# Minibinder design review: a DUF4325 protein

The target was a DUF4325 domain-containing protein from Eubacteriales, possibly just one domain of it.

Target sequence: MMDNSIVLEFDKSIPNLAGYEYGVSIYEEQIKGKLDISKNFEIEFPDYIEMIASSFVQGLFSDIVNQIGLANTESRLTIKAATLDIAESIKRKL

Starting 68-residue minibinder: SMTIKEKYDEFMKLLRRKPLKNITEEEYEEIKSFVENADWSPEEQQRKNALKEVLGLIILAWAEKAAQ

In silico complex, binder last:
Amino acid sequence: MMDNSIVLEFDKSIPNLAGYEYGVSIYEEQIKGKLDISKNFEIEFPDYIEMIASSFVQGLFSDIVNQIGLANTESRLTIKAATLDIAESIKRKL
Amino acid sequence: SMTIKEKYDEFMKLLRRKPLKNITEEEYEEIKSFVENADWSPEEQQRKNALKEVLGLIILAWAEKAAQ
């Protein structure tokens, strides 16, 4: 059974996610080839992350947006994070 | 001397590893000077904009800390 969800993992000593290239590297290491983006999918951010910059989000989702477009990415993606406010903030950075 | 890419990478490492409220005024001014003065090519605009965003977030983090 495929749950179509990824829980992202980082070094717990890093409170901030920033940088387009860093976002791309996390996508390549942890997301690429592990989600069915033709269906609804979920990305979960761990609760020890304090700040997530737009540059990181754009890098993280760049290949998905290239494949299915921004509108489909927005409609299919669910973000899980420590709070709903954080999750909504991340999704707005697409 | 360091290339723009190398300097950007060094600043991004700092900004990932340090709570933004603990970024010093000296560190902030170094990053700001780099953003304002480097010869950014069109291909480098995403990097420039990433640093600008985090500079704004540092100001907000300092303001929140000062309001405590």
């Amino acid at each position: 059974m495929m749950d179509n969800s990824i829980v992202l993992e980082f070094d717990k000593s890093i409170p901030n996610l920033a940088g387009y290239e860093y976002g791309v590297s996390i996508y390549e290491e942890q997301i690429k080839g592990k989600l069915d983006i033709s269906k609804n999918f979920e990305i979960e951010f761990p609760d020890y992350i304090e700040m997530i910059a737009s540059s990181f989000v754009q890098g993280l989702f760049s290949d998905i947006v290239n494949q299915i477009g921004l509108a489909n990415t927005e409609s299919r993606l669910t973000i899980k994070a420590a709070t709903l406010d954080i999750a909504e903030s991340i999704k707005r950075k697409l | 001397s360091m290339t723009i890419k190398e300097k950007y990478d060094e600043f991004m490492k700092l900004l990932r590893r340090k709570p933004l409220k603990n970024i010093t005024e000296e560190e902030y001014e170094e990053i700001k000077s780099f953003v304002e003065n480097a010869d950014w090519s069109p291909e480098e605009q995403q990097r420039k904009n990433a640093l600008k965003e985090v500079l704004g977030l540092i100001i907000l983090a300092w303001a929140e800390k000062a309001a405590q």

The site comprised target loop residues S13–N16, A18, G19, E50, M51 and A53, and helical residues Y20–Y22, S54 and S55. All structures and outcomes were computational predictions, and none was measured. Each step mutated the incumbent, the best design so far, and was compared with it. Residues are the binder's unless assigned to the target.

## 1. Y8H/R16T/E53Y

In helix 1, Y8 grazed target G19–E21, while R16 hydrogen-bonded to the target's N16 and A18 backbone and lay against its Y22. E53, in helix 3, contacted target A53 and hydrogen-bonded to target S54.

The variant was far inferior by the score and could not be placed reliably. Threonine probably lacked arginine's reach, and tyrosine may have crowded the carboxylate's polar site.

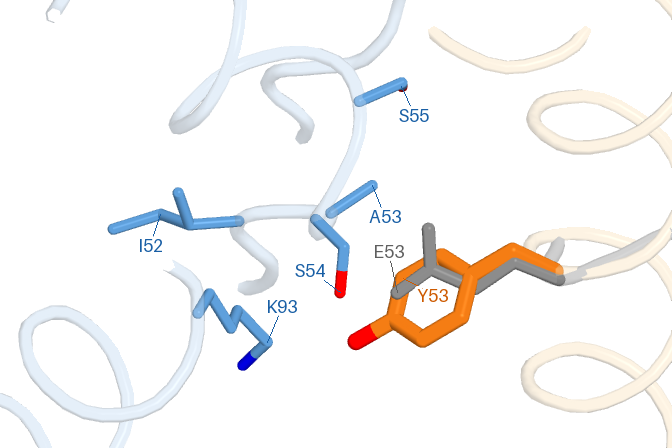
E53Y overlaid on the earlier pose near target A53–S55, with the old side chain gray, the new orange and target residues blue. Throughout, dashed lines are the polar contacts of just the one model drawn; the discussion ignores those that don't recur across predictions.

## 2. M12W/R17M

Both positions lay in helix 1, where M12 rested on target A18 and R17 brushed target S13 and P15.

By the score, this pair was greatly inferior. No dependable pose emerged, possibly because a rigid indole could not fit where flexible methionine had.

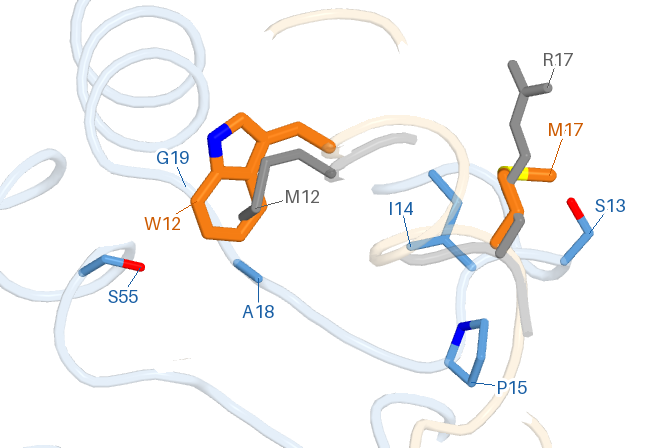
M12W/R17M beside target S13–P15, A18 and G19.

## 3. F11Y/E25K

Neither F11 in helix 1 nor E25 in helix 2 touched the target consistently.

The result was far superior by the score and became the incumbent. The new side chains also stayed off the interface, so their contacts did not explain the gain.

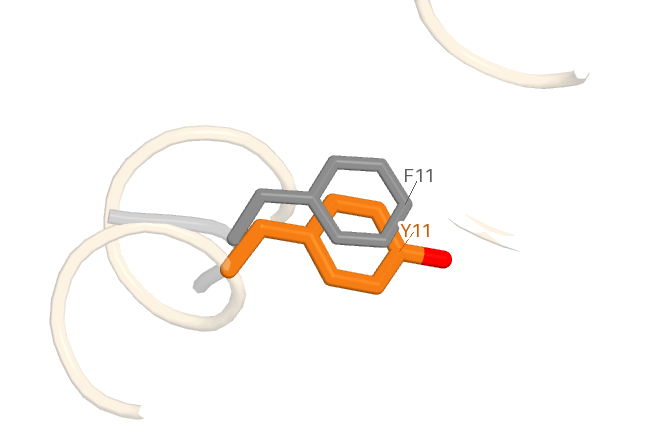
F11Y, with no target residue close enough to draw.

## 4. R16Y/Q46R/E53R

R16 held the target's N16–A18 loop, and Q46, in helix 3, leaned on target Y20. E53 now bonded to the backbone of both target S54 and S55.

The score ranked this variant far inferior, and its placement was uncertain. Backbone NH groups favor acceptors such as carboxylate, which arginine at 53 could not supply.

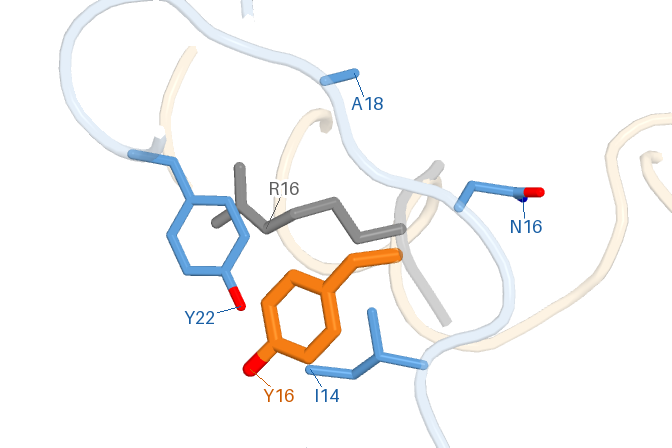
R16Y overlaid on the earlier pose among target I14, N16, A18 and Y22.

## 5. L20N/E53S/L57K

Loop residue L20 and helix 3 residue L57 both met target M51, with L20 also touching target N16. E53 engaged the target's serine pair.

This combination proved far inferior by the score, with no credible pose. Polar replacements probably removed methionine's hydrophobic cover, while serine shortened the reach from 53.

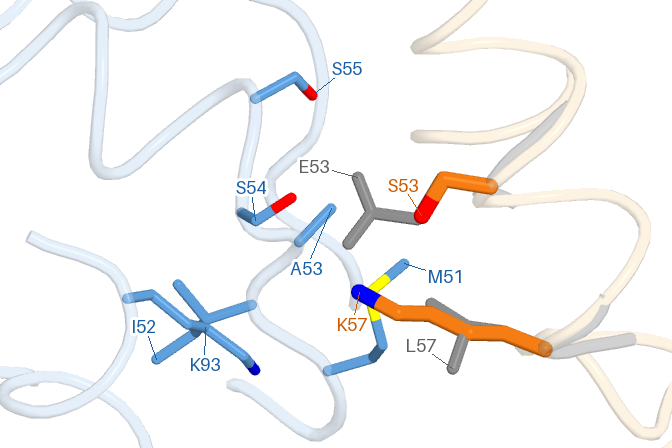
E53S/L57K overlaid on the earlier pose near target M51–S55.

## 6. M12Y/R17E/E53D

M12 covered target A18, R17 skimmed target S13 and P15, and E53 bonded to target S54 and S55.

The design was inferior by a wide margin in score and lacked a trustworthy pose. Aspartate kept the charge but may have been too short, although either helix 1 mutation could also have been responsible.

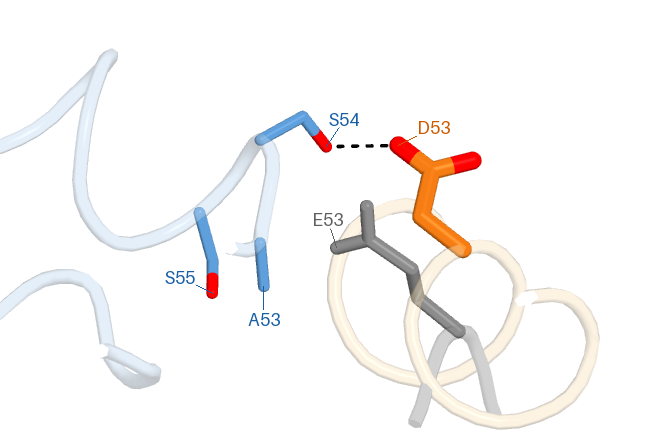
E53D beside target A53, S54 and S55.

## 7. E10L/E44D

E10 in helix 1 and E44 in helix 3 had no persistent target contacts.

By the score, the pair was far inferior. Neither replacement engaged the target, leaving the cause unclear. Aspartate's weaker helix propensity was one possibility.

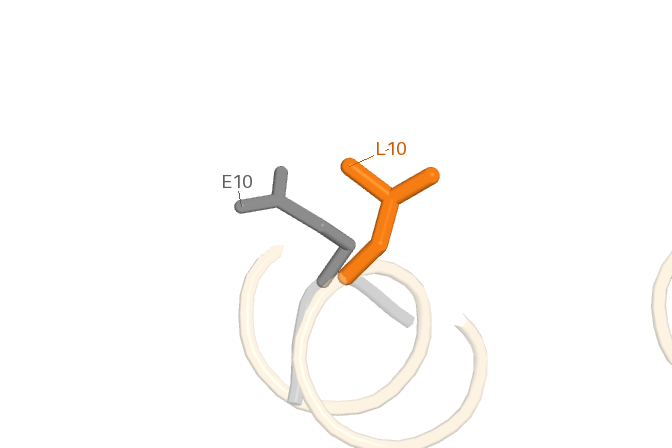
E10L, with no target residue within drawing range.

## 8. L15A/R16W

Near the end of helix 1, L15 and R16 both used their backbones to hydrogen-bond to target N16.

These mutations left the design greatly inferior by the score, and no reliable complex was predicted. Backbone bonds can survive substitution, but losing leucine's bulk or adding tryptophan's may have shifted this segment.

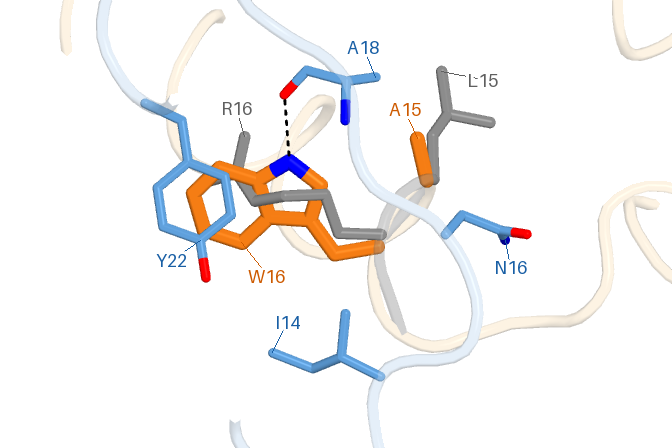
L15A/R16W near target I14, N16, A18 and Y22.

## 9. R17Q/Q46R/A50F

R17 lightly touched target S13 and P15. Along helix 3, Q46 met target Y20 and A50 just reached target S55.

The variant scored as far inferior, with its pose unresolved. Phenylalanine may have overfilled alanine's space, though Q46R had also been part of the loss in step 4.

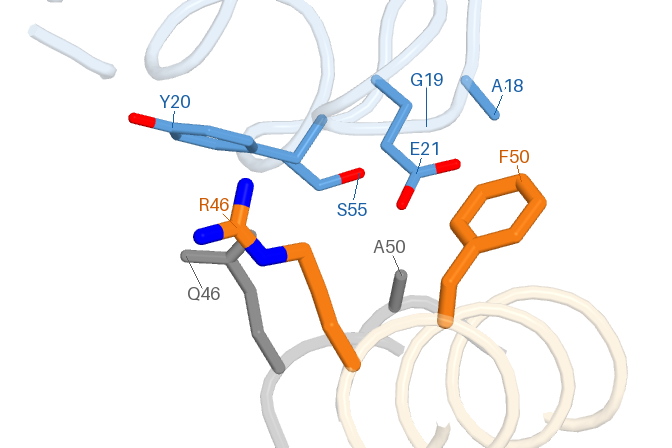
Q46R/A50F facing target A18–E21 and S55.

## 10. R16S/R17T/Q46K

R16 spanned target N16, A18 and Y22, R17 skirted target S13 and P15, and Q46 adjoined target Y20.

Again the score was far inferior and the placement doubtful. Serine probably could neither reach the target's tyrosine nor replace arginine's bond to the target backbone.

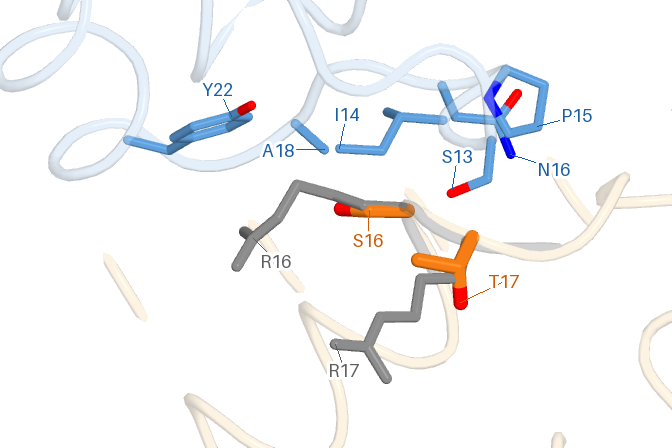
R16S/R17T near target S13–N16, A18 and Y22.

## 11. R16Y/L20A/E53N

R16 bonded to the target's N16–A18 loop, L20 sat against target N16 and M51, and E53 held the target serines.

The triple mutant was far inferior by the score and gave no convincing pose. Alanine offered less hydrophobic surface and asparagine was shorter and uncharged, so several contacts may have weakened together.

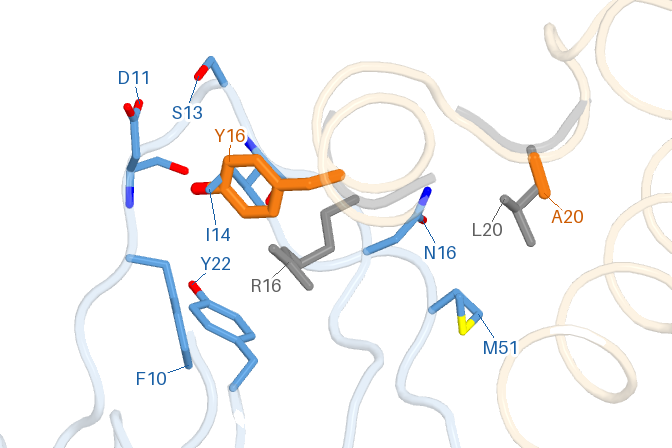
R16Y/L20A overlaid on the earlier pose near target I14, N16, Y22 and M51.

## 12. E10L/S33D/A50D

E10 and helix 2 residue S33 made no steady contact, while A50 only brushed target S55.

Far superior by the score, this design replaced the incumbent, and all three mutations were carried forward. D50 nestled against target G19 and hydrogen-bonded to the backbone of target Y20. R16 added packing against target N16, and E53 gained a further bond to target S55.

A short carboxylate suits an exposed backbone NH at the start of a helix, making A50D the likeliest contributor, though it was never isolated. L10 and D33 stayed off the interface. Since E10L also appeared in step 7, that loss probably reflected E44D or the pairing.

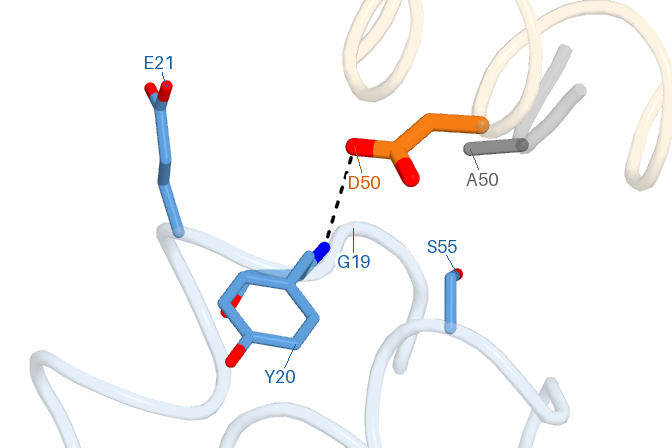
A50D beside target G19, Y20, E21 and S55.

## 13. M12Q/R16K

M12 lay on target A18, while R16 contacted target N16 and Y22 and bonded to the target's N16 and A18 backbone.

The score judged the pair far inferior. Q12 only grazed target A18 and G19. K16 touched target I14 and Y22 but lost the hydrogen bonds, while P19 picked up target E50. Positive charge alone apparently could not preserve the loop contacts, though M12Q may have shared the blame.

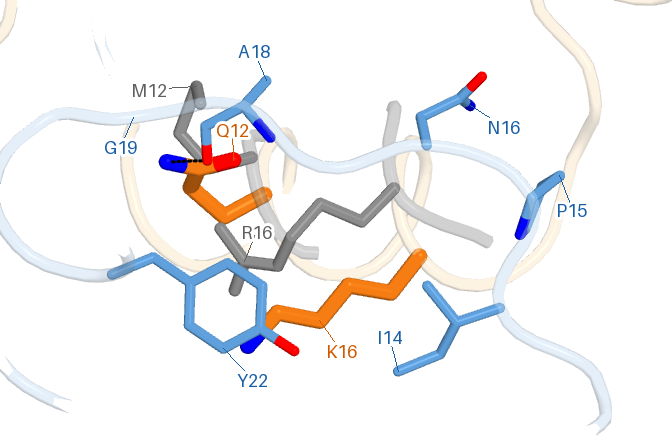
M12Q/R16K among target I14–N16, A18, G19 and Y22.

## 14. M12A/L15Q/E53K

M12 met target A18, L15 bonded through its backbone to target N16, and E53 engaged both backbone and side chains of target S54 and S55.

This set was greatly inferior by the score and could not be positioned with confidence. Lysine's inability to accept those hydrogen bonds probably compounded the loss of hydrophobic bulk in helix 1.

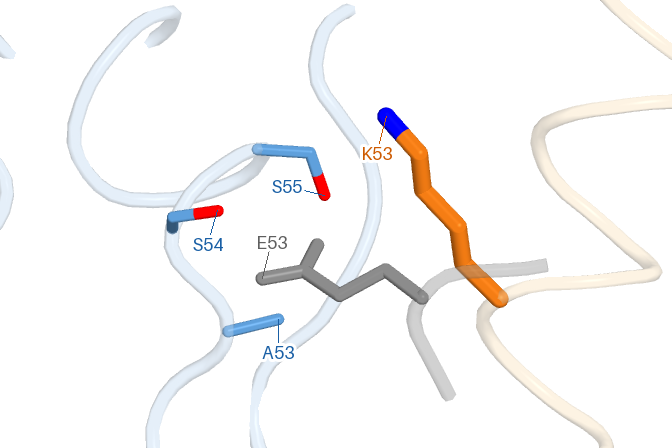
E53K next to target A53, S54 and S55.

## 15. Q46Y/D50Y/V54Y

On successive turns of helix 3, Q46 touched target Y20, D50 bonded to that residue's backbone, and V54 grazed target A18.

By the score the outcome was far inferior, and the pose was indeterminate. The tyrosines removed the carboxylate and probably crowded a close approach to the target backbone.

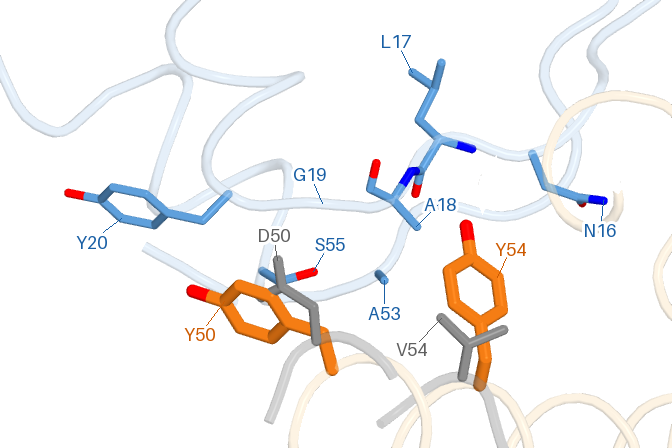
D50Y/V54Y near target N16–Y20, A53 and S55.

## 16. K18M/Q46W

Loop residue K18 made a backbone hydrogen bond to target N16, and Q46 rested against target Y20.

The variant ranked far inferior by the score. M18 kept the backbone bond. W46 contacted target Y20 and E21, but R47 lost its packing against that glutamate, suggesting that the indole disturbed a useful neighbor.

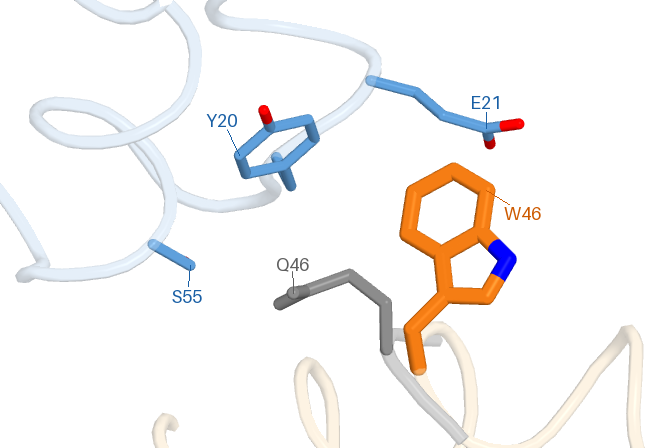
Q46W beside target Y20, E21 and S55.

## 17. K13E/N49A/I58V

K13 in helix 1 and N49 and I58 in helix 3 all lacked steady target contacts.

The design was about level by the score, so the incumbent stayed. The replacements remained off the interface. R17 gained a salt bridge to target D11 and a hydrogen bond to target S13, while E53 lost a bond to target S54, changes that may have offset each other.

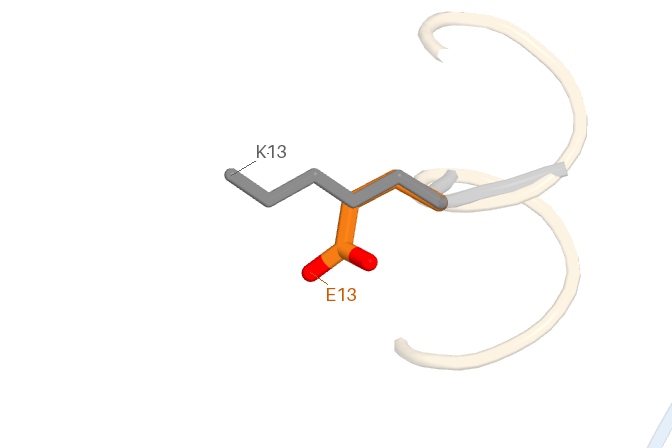
K13E, with no target residue near enough to show.

## 18. R16H/K21R/V54F

R16 engaged target N16, A18 and Y22, loop residue K21 had no regular partner, and V54 skimmed target A18.

The score placed this variant far inferior. H16 kept the hydrogen bonds and the contact with target Y22, but no longer packed against target N16. R21 formed a salt bridge with target E50, and F54 met target N16, A18 and M51. R17 and E53 changed as in step 17. These contacts did not readily explain the loss, though the added bulk may have strained the fit.

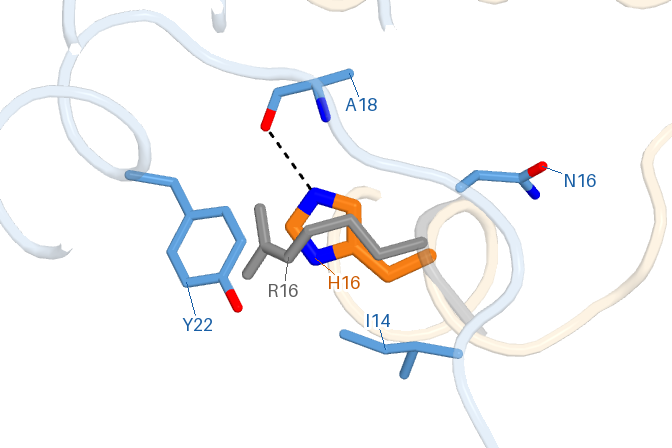
R16H among target I14, N16, A18 and Y22.

## What the target wants

The best design came from step 12 and carried E10L/F11Y/E25K/S33D/A50D. It was far superior to the start by the score, with a confidently predicted interface.

Final sequence: SMTIKEKYDLYMKLLRRKPLKNITKEEYEEIKDFVENADWSPEEQQRKNDLKEVLGLIILAWAEKAAQ

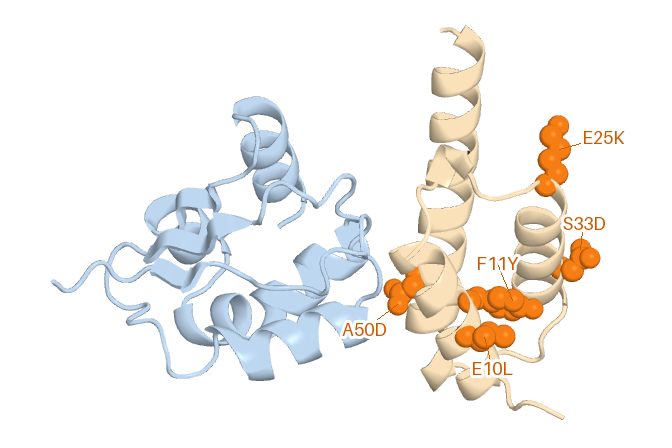
The final complex, with the target pale blue, the binder pale orange and side chains that differ from the start as orange spheres.

The predictions favored a binder that satisfied the target's exposed backbone. L15, R16 and K18 supplied backbone bonds to target N16, with arginine at 16 also reaching target A18 and Y22. Helix 3 presented a short carboxylate, D50, to the backbone of target Y20 and a longer one, E53, to target S54 and S55.

Around these, the favored pattern was flexible, hydrophobic M12 on target A18, P19 on target P15, and leucines 20 and 57 on target M51. Neutral Q46 lay against target Y20, while positive R47 paired with target E21.

The predictions argued against replacing R16 or E53, even conservatively, putting polar residues against target M51, or adding aromatics at 12, 46, 50 or 54. Every step combined mutations, so these preferences remained inferences about individual positions.